Review of nanobody designs against the nucleoside diphosphate kinase regulator from Devosia

The target is the nucleoside diphosphate kinase regulator from Devosia, possibly one domain of it. The binder is a nanobody of 120 residues, numbered sequentially along the chain rather than by an antibody scheme. No binding was measured for this review: the structures, and every verdict of better or worse, were computed.

Target sequence: MTEIRRDLTPPLTLGQTDHTKLYALGEAGLDRNPDLAEILLTELDRAKVVNDAKLPDGVVRMGSRVTFETNSGQEQTVTLAYPVDANIEEGRISVMTPIGVALIGLKAGQSITWHDRADKRHKLTVLKVESAALAD
Starting nanobody sequence: QVQLQESGGGLVQAGGSLRLSCAASGSITLLPNNGWYRQAPGKQRELLASIRPSGRTRYADSVKDRFTISRDNAKNTVYLQINSLKPEDTAVYYCNSGSATLRSPKEEYWGQGTQVTVSS

Computed backbone of the complex, before any changes:
Amino acid sequence: MTEIRRDLTPPLTLGQTDHTKLYALGEAGLDRNPDLAEILLTELDRAKVVNDAKLPDGVVRMGSRVTFETNSGQEQTVTLAYPVDANIEEGRISVMTPIGVALIGLKAGQSITWHDRADKRHKLTVLKVESAALAD
Amino acid sequence: QVQLQESGGGLVQAGGSLRLSCAASGSITLLPNNGWYRQAPGKQRELLASIRPSGRTRYADSVKDRFTISRDNAKNTVYLQINSLKPEDTAVYYCNSGSATLRSPKEEYWGQGTQVTVSS
Repeated sequence: MTEIRRDLTPPLTLGQTDHTKLYALGEAGLDRNPDLAEILLTELDRAKVVNDAKLPDGVVRMGSRVTFETNSGQEQTVTLAYPVDANIEEGRISVMTPIGVALIGLKAGQSITWHDRADKRHKLTVLKVESAALAD
Repeated sequence: QVQLQESGGGLVQAGGSLRLSCAASGSITLLPNNGWYRQAPGKQRELLASIRPSGRTRYADSVKDRFTISRDNAKNTVYLQINSLKPEDTAVYYCNSGSATLRSPKEEYWGQGTQVTVSS
């Protein structure tokens, strides 16, 4: 079975700081990238928000280094960043990408699906979440 | 077939107020994200206010403090209270109802518009 047959909508958890900053990013993006910005805001609207101190270590947050598996079985490792800090050569992807929006707030073992503009279903599974060891 | 219908427009004196309503007809409920726009002749359509399922609202700077968006889920209706009206607010006012998720194509509906005319 290589076909993705159903949508996967796992619960999301975000810390208050990330939720506040990401919400502002989504609102600012409504003028320039409205489709993705609305998707980000929709994910943030359904997220459980906790105090930063209560966010479990294994939850993807801004700055996390995340290893995930695609539906083809390939593994990728990325660091989640705000757009101004994105750098593909250094492995930092913008949260304002389909992959970035799909990853935020997940934990290891969770799978999520999304549909691209051609209505093709994509799936990823989070394998490992590492918090950034460097300064914010 | 989903239709949005605006109502509550009309002619009003400067300094007056109106309450605009937007209702979905048929068996369809409003989509999660709702907004109000306006367009004056020869100008681009302008977002005035939006409301999300969380209740979070956003307003254009030009109408902040004068306009208030709200949603009544029981009546399947979105409102725009427009106060302290100025002649510059004269336009056709449109409502929009939309949804965009990771798992669904973007979907949106527009109303036909309601004219607001503010006399000096």

In the starting model, the nanobody sat on the target with two of its loops, CDR2 and CDR3. From CDR2, R52 paired its charge with the target's D45, hydrogen-bonded to Y23 and T42, and lay against Y23 and L41, while R56 paired with E27 and packed on Y23. From CDR3, L102 filled a largely nonpolar patch made by the target's I39, V101, A102 and W114, beside E43, and its backbone bonded to that of H115. Its neighbor R103 paired with E43 and reached D7, T9 and the backbone of T113, although the target's like-charged R46 was close by. K106 paired with D35, and the backbone of A100 hydrogen-bonded to T42. This was the first reference.

One design combined P53R in CDR2 with K106N in CDR3. P53 had only grazed the target's D45, while K106 held its salt bridge with D35. The pair was predicted to be strongly unfavorable for binding. The model did not settle on a dependable placement, so no new contacts can be read. Asparagine has no charge to pair with D35, which may have contributed, but the two changes were not separated. The reference stayed as it was.

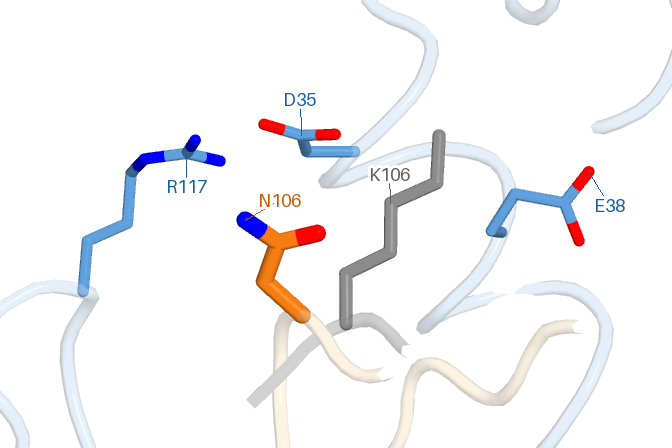
K106N in close-up, with the old side chain in gray, the new one in orange and the target's D35, E38 and R117 in blue. Dashes in these pictures mark polar contacts in a single prediction; the text goes by what most predictions agree on, which may be fewer bonds.

R52S and L102F came together next. R52 was the CDR2 arginine paired with D45, and L102 the CDR3 leucine in the nonpolar patch. Carrying both, the nanobody was probably a much weaker binder than the reference, by prediction. Again the modelled placement was too uncertain to give contacts. Serine is short and uncharged, so it likely could not replace the arginine at D45; what phenylalanine did by itself is unknown. The reference was kept.

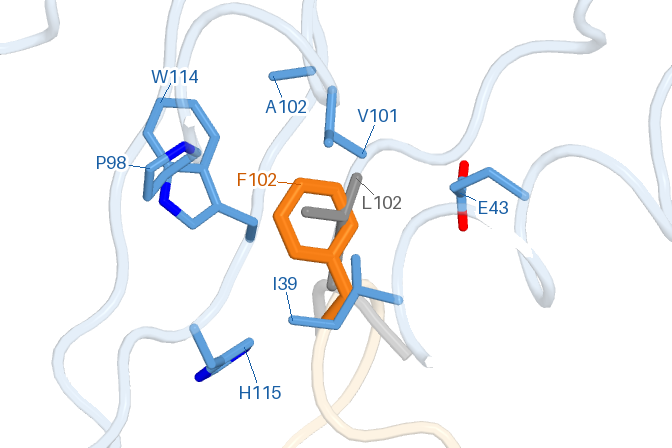
L102F in close-up, with the target's I39, E43, P98, V101, A102, W114 and H115.

Another design carried two CDR2 changes, R56H and R58L. R56 packed on the target's Y23 and paired with E27; R58 only brushed E27, L30 and D31. Judged against the reference, this variant's predicted hold on the target was firmer. H56 still packed on Y23 and now hydrogen-bonded to E27, while L58 packed on E27. The likely gain is that both positions now made real contact, though the share of each is unknown. Both changes were carried forward in the new reference.

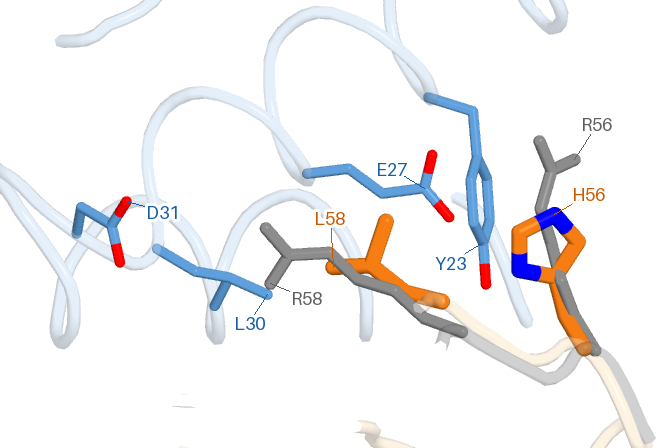
R56H and R58L in close-up, with the target's Y23, E27, L30 and D31.

P105I was a single change near the end of CDR3, where the proline barely met the target's D119. Adding it was predicted to make binding much weaker. I105 found no lasting contact, and the neighboring R103 lost its hydrogen bond to T9. Proline is more rigid than isoleucine, so the loop may have been less well held, but the contacts alone do not account for so large a drop. P105 remained.

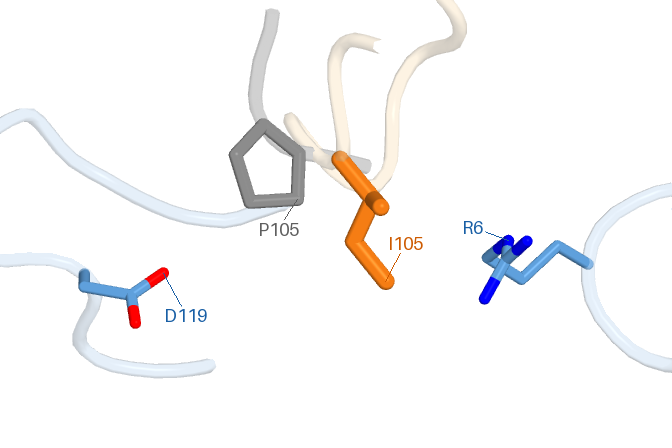
P105I in close-up, with the target's R6 and D119.

L102S and K106N paired two CDR3 changes. L102 still filled the patch around W114, and K106 both packed on and paired with D35. Once they were made, the predicted interaction with the target was severely undermined, and no trustworthy placement emerged. A small polar serine probably suits that nonpolar patch poorly, but the loss of the lysine's charge cannot be set aside. The reference did not change.

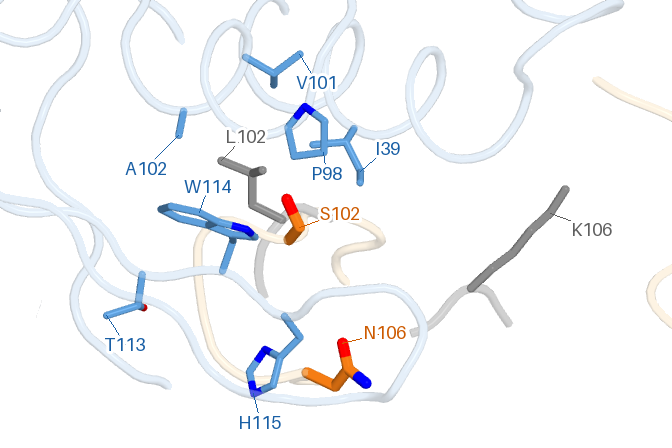
L102S in close-up, from the design that also carried K106N, with the target's I39, P98, V101, A102, T113, W114 and H115.

N33I in CDR1 was joined to L58M in CDR2. N33 hydrogen-bonded to and packed on the target's E38, and L58 packed on E27. Together they appeared, in the predictions, to impair binding badly. I33 merely grazed T42, and M58 moved its packing to L30. R52 gained a bond to the backbone of L41 and S54 one to D45, but H56 lost its bond to E27. Isoleucine's side chain cannot hydrogen-bond, which may explain the lost hold on E38. Neither change was kept.

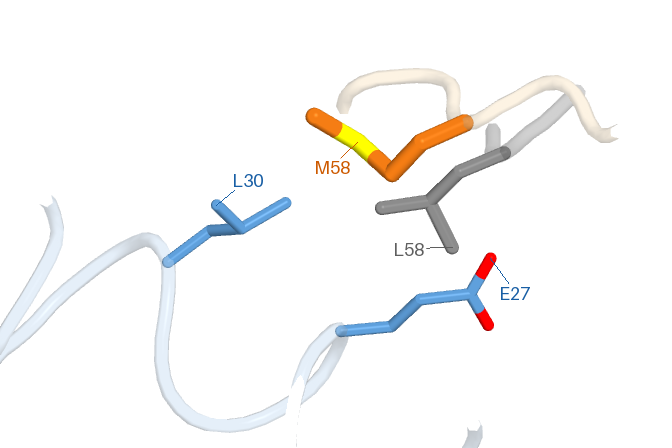
L58M in close-up, with the target's E27 and L30.

N33D in CDR1 came with R103Y in CDR3. N33 was bonded to E38; R103 was paired with E43 and also held D7, T9 and the backbone of T113. The combination was predicted to be highly unfavorable for binding, without a reliable placement. Both changes made the nanobody less positive opposite the acidic E38 and E43, a plausible shared cause. The reference stood.

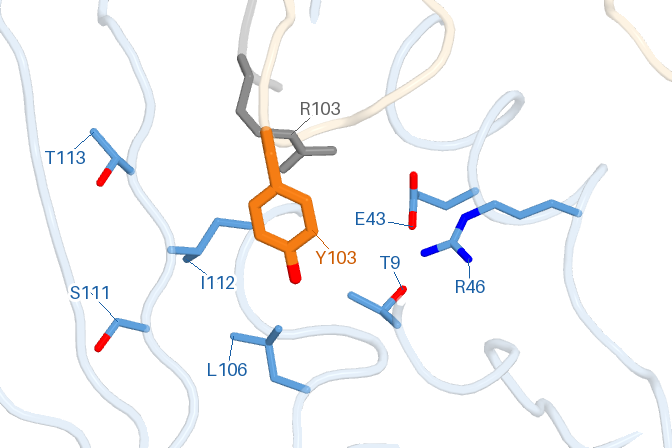
R103Y in close-up, with the target's T9, E43, R46, L106, S111, I112 and T113.

R103S and K106N altered the same CDR3 arginine and the lysine paired with D35. With both, the nanobody was probably a weaker binder than the reference, though the predicted loss was less severe than in the design before it. S103 kept only a backbone hydrogen bond to H115, while N106 packed on D35 and bonded to R117. R52 gained a salt bridge with E38, and L102 exchanged V101 for I112. Serine is too short and has no charge to pair with E43, the likeliest weakness. The reference was retained.

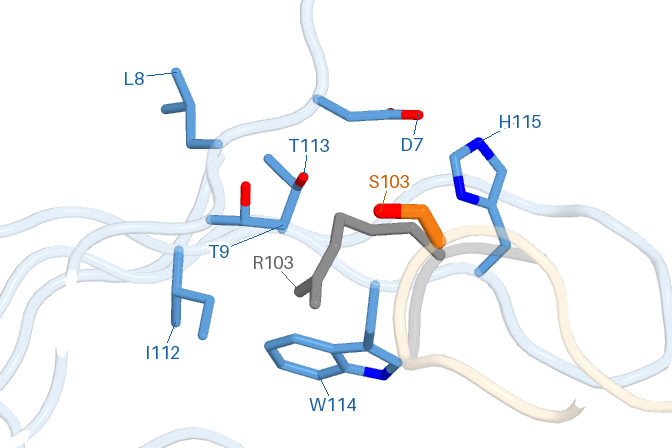
R103S in close-up, with the target's D7, L8, T9, I112, T113, W114 and H115.

G98F and A100R enlarged two CDR3 residues. G98 scarcely met the target's E38; A100 packed on E38 and used its backbone to bond to T42. Judged against the reference, the predicted hold was firmer. F98 packed on E38, and R100 added a salt bridge with D35 and packing on I39 while keeping the T42 bond. R52 also paired with E38, and S54 bonded to Y23 and D45. H56 lost its bond to E27 and K106 its salt bridge with D35. The new arginine probably took over the pairing with D35. Both changes went forward.

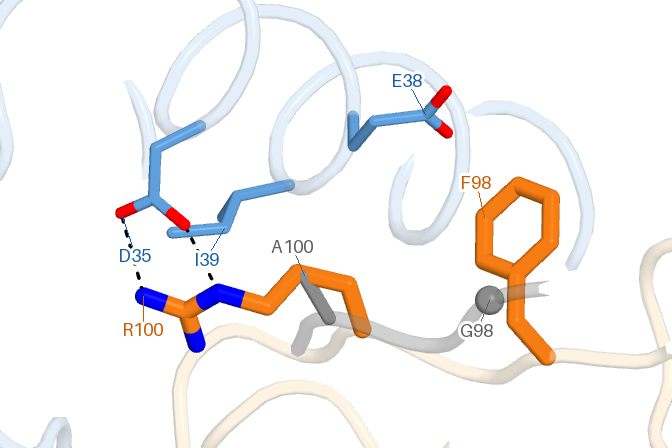
G98F and A100R in close-up, with the target's D35, E38 and I39.

R52K was made alone in CDR2. By now R52 paired with both E38 and D45, bonded to Y23 and T42, and packed on Y23 and L41. Adding the lysine was predicted to make binding tighter. K52 kept the E38 salt bridge and packed on L41 and D45. S54 gained a backbone bond to D45 but lost its bond to Y23, H56 regained E27, and T101 no longer packed on T42. Positive charge was preserved, but the contacts do not clearly explain the gain. R52K joined the reference.

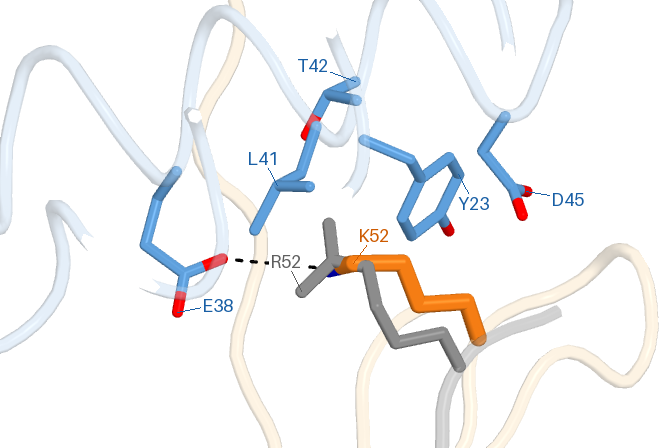
R52K in close-up, with the target's Y23, E38, L41, T42 and D45.

R103Y was then tested by itself. In this reference, R103 also packed on T113 and H115 and bonded to H115 through its backbone, besides its pairing with E43. Once the tyrosine was in place, the predicted interaction was severely undermined, with no placement to rely on. Tyrosine is aromatic but uncharged, so it could not pair with E43. Here the loss belongs to this position alone. R103 was kept.

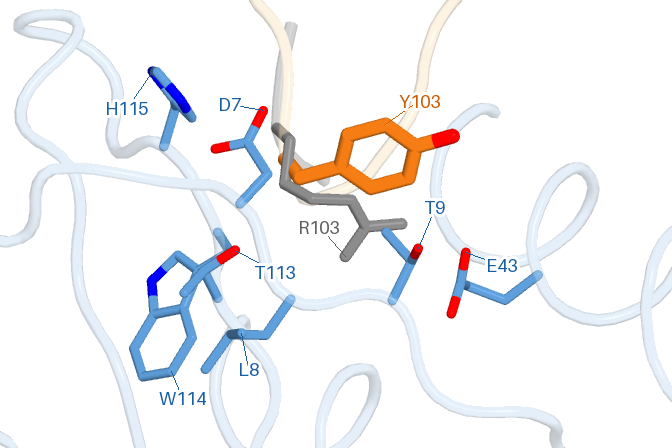
R103Y in close-up, with the target's D7, L8, T9, E43, T113, W114 and H115.

R100Q and L102E changed two CDR3 anchors: R100, paired with D35 and packed on E38 and I39, and L102, set in the nonpolar patch. The pair appeared, by prediction, to impair binding drastically, and the model gave no firm placement. Glutamate brings negative charge near the target's own E43 and into nonpolar surroundings, a likely problem, but glutamine also gave up a charge. The reference was unchanged.

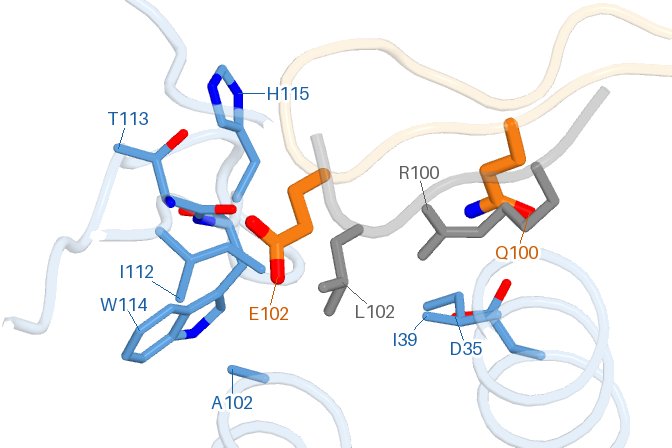
R100Q and L102E, laid onto the earlier design's pose, with the target's D35, I39, A102, I112, T113, W114 and H115.

R100K isolated the first of those positions. The change was predicted to be unfavorable for binding, though not as drastically. K100 still packed on D35, E38 and I39 and kept the backbone bond to T42, but the salt bridge with D35 was gone. That loss is the likely reason: positive charge alone was apparently not enough here. The arginine stayed.

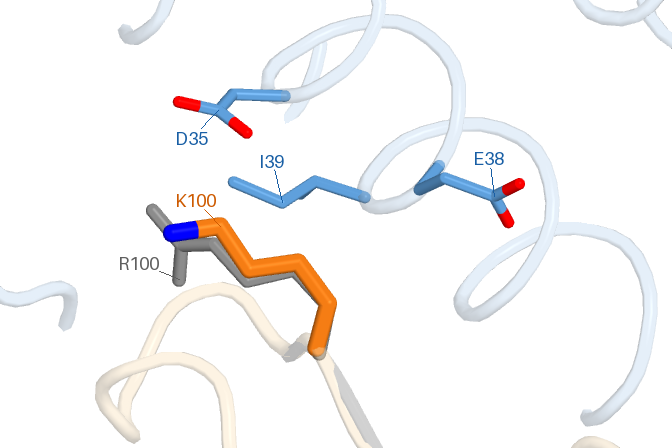
R100K in close-up, with the target's D35, E38 and I39.

L58Y in CDR2 was combined with T101R in CDR3. L58 packed on E27, and T101 only skimmed I39 and T42. Carrying both, the nanobody was probably a far weaker binder than the reference, by prediction. No contacts could be trusted. Both new side chains are larger and may have crowded the interface, but this remains a guess. Neither was adopted.

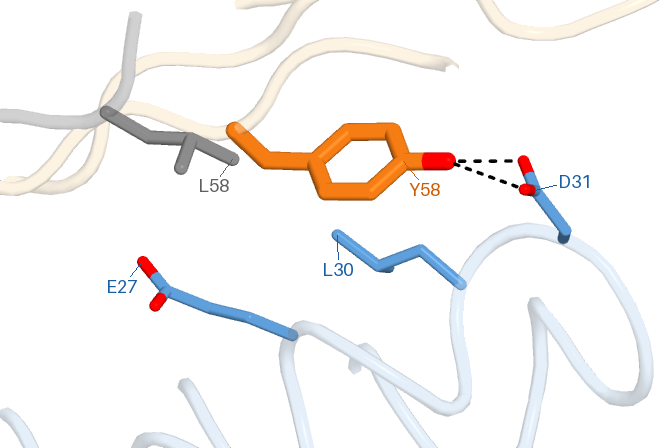
L58Y in close-up, with the target's E27, L30 and D31.

N33A and R103S removed side-chain reach from CDR1 and CDR3. N33 now only touched the edge of T42, whereas R103 held E43 and its surroundings. Judged against the reference, the predicted hold was much looser. A33 made no lasting contact; S103 kept D7 and the backbone bond to H115. T101, L102 and P105 gained packing on T42, I112 and H115, but K52 lost its packing on D45 and R100 its salt bridge with D35. Losing the charge opposite E43 probably mattered, though the changes were not separated. The reference held.

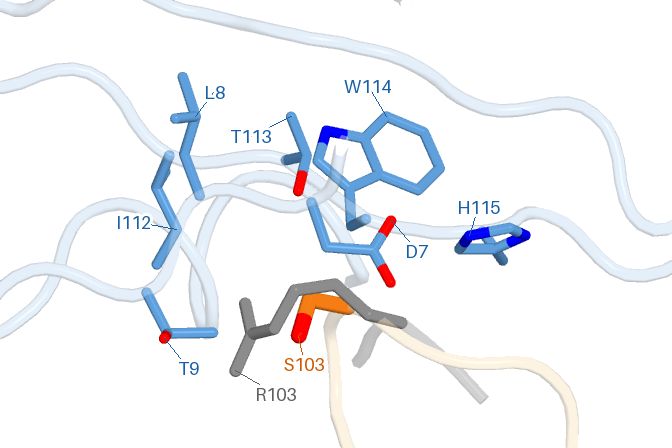
R103S in close-up, with the target's D7, L8, T9, I112, T113, W114 and H115.

R100T and L102F again touched the D35 partner and the leucine in the nonpolar patch. Adding them was predicted to make binding much weaker, with no dependable placement. Threonine is uncharged and cannot form the salt bridge with D35, a likely part of the loss; the effect of phenylalanine was not isolated. Both original residues were retained.

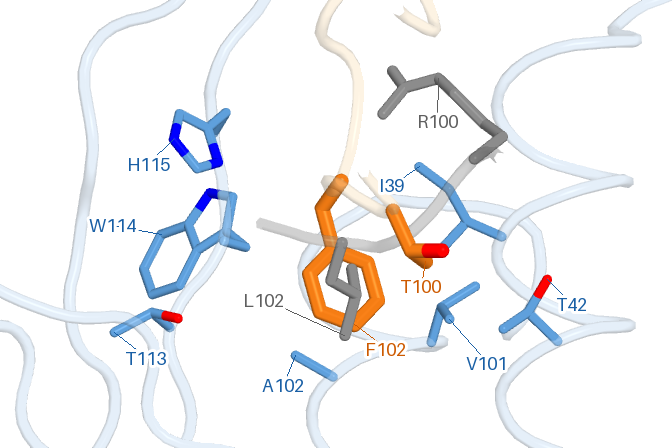
R100T and L102F in close-up, with the target's I39, T42, V101, A102, T113, W114 and H115.

L102F and R103S changed adjacent CDR3 residues, one in the nonpolar patch and one paired with E43. Once both were made, the predicted interaction was badly undermined, this time in a readable model. F102 kept the leucine's contacts, including the backbone bond to H115, and added P98 and I112. S103 kept only D7 and its backbone bond to H115. K106 gained a salt bridge with E38 as K52 lost its own. The extra aromatic packing probably did not make up for the missing arginine charge. The reference remained.

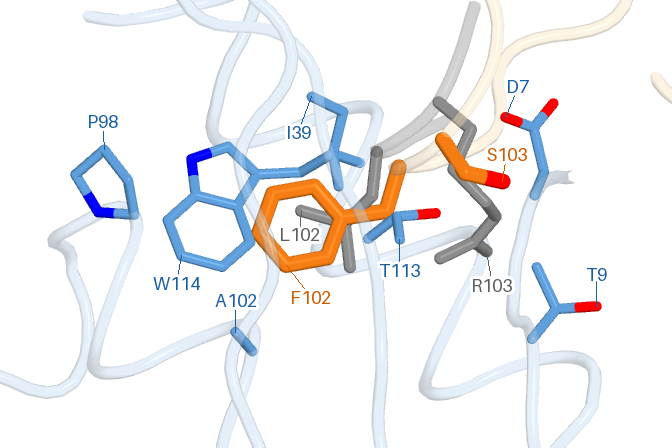
L102F and R103S in close-up, with the target's D7, T9, I39, P98, A102, T113 and W114.

P53I in CDR2 was paired with F98Y in CDR3. P53 barely met D45, and F98 packed on E38. Together they appeared, in the predictions, to impair binding severely. I53 found no steady contact, yet Y98 kept its packing and added a hydrogen bond to E38. K52 packed on Y23 and T101 on T42, while S54 exchanged its backbone bond to D45 for packing. These contacts do not explain the result. The reference was left unchanged.

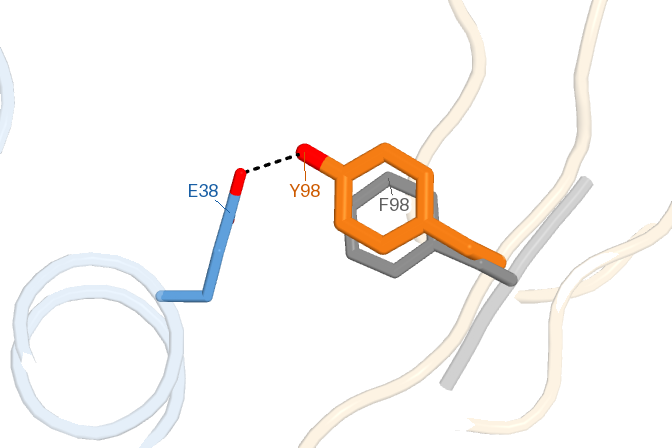
F98Y in close-up, with the target's E38.

The best design overall was therefore the reference reached with R52K. It carries R52K, R56H, R58L, G98F and A100R, and was predicted to bind far better than the starting nanobody.

Final nanobody sequence: QVQLQESGGGLVQAGGSLRLSCAASGSITLLPNNGWYRQAPGKQRELLASIKPSGHTLYADSVKDRFTISRDNAKNTVYLQINSLKPEDTAVYYCNSFSRTLRSPKEEYWGQGTQVTVSS

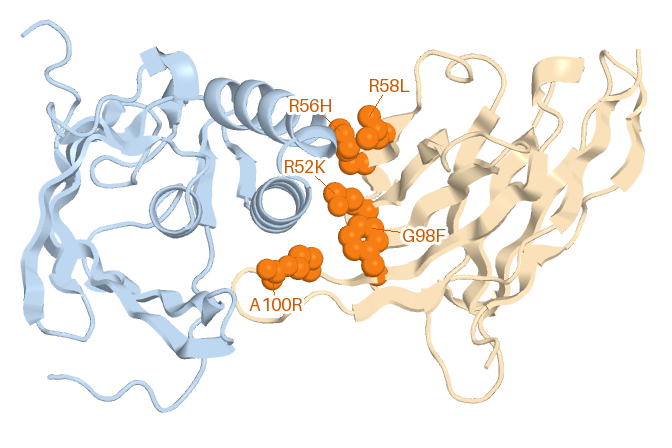
The whole final complex, with the target in pale blue, the nanobody in pale orange and the side chains that differ from the start as orange spheres.

The predictions favor a binder that meets this target's acidic helices with well-placed positive charge and fills its nonpolar patch with a fitting side chain. Position 103 calls for arginine, to pair with E43: tyrosine failed there alone, and serine lost in every combination. Position 100 also favors arginine, since lysine lost the D35 salt bridge and ranked worse by itself. Position 52 behaved differently, with lysine preferred to arginine; serine there was tested only alongside L102F.

Leucine is the safest choice at 102, within the patch of I39, V101, A102 and W114. Serine, glutamate and phenylalanine all appeared in losing designs, but always with another change, so their own effects are unproven. In CDR2, histidine at 56 and leucine at 58 were favored as a pair, as were phenylalanine at 98 and arginine at 100 in CDR3. P105 is best left alone, as isoleucine was costly there even without a partner. Keeping N33, P53 and K106 is prudent, but changes there were never isolated.

What to avoid, above all, is giving up the arginine charge opposite E43 or D35. Added contacts should not be taken as proof of improvement either: several designs gained some and were still predicted to bind worse.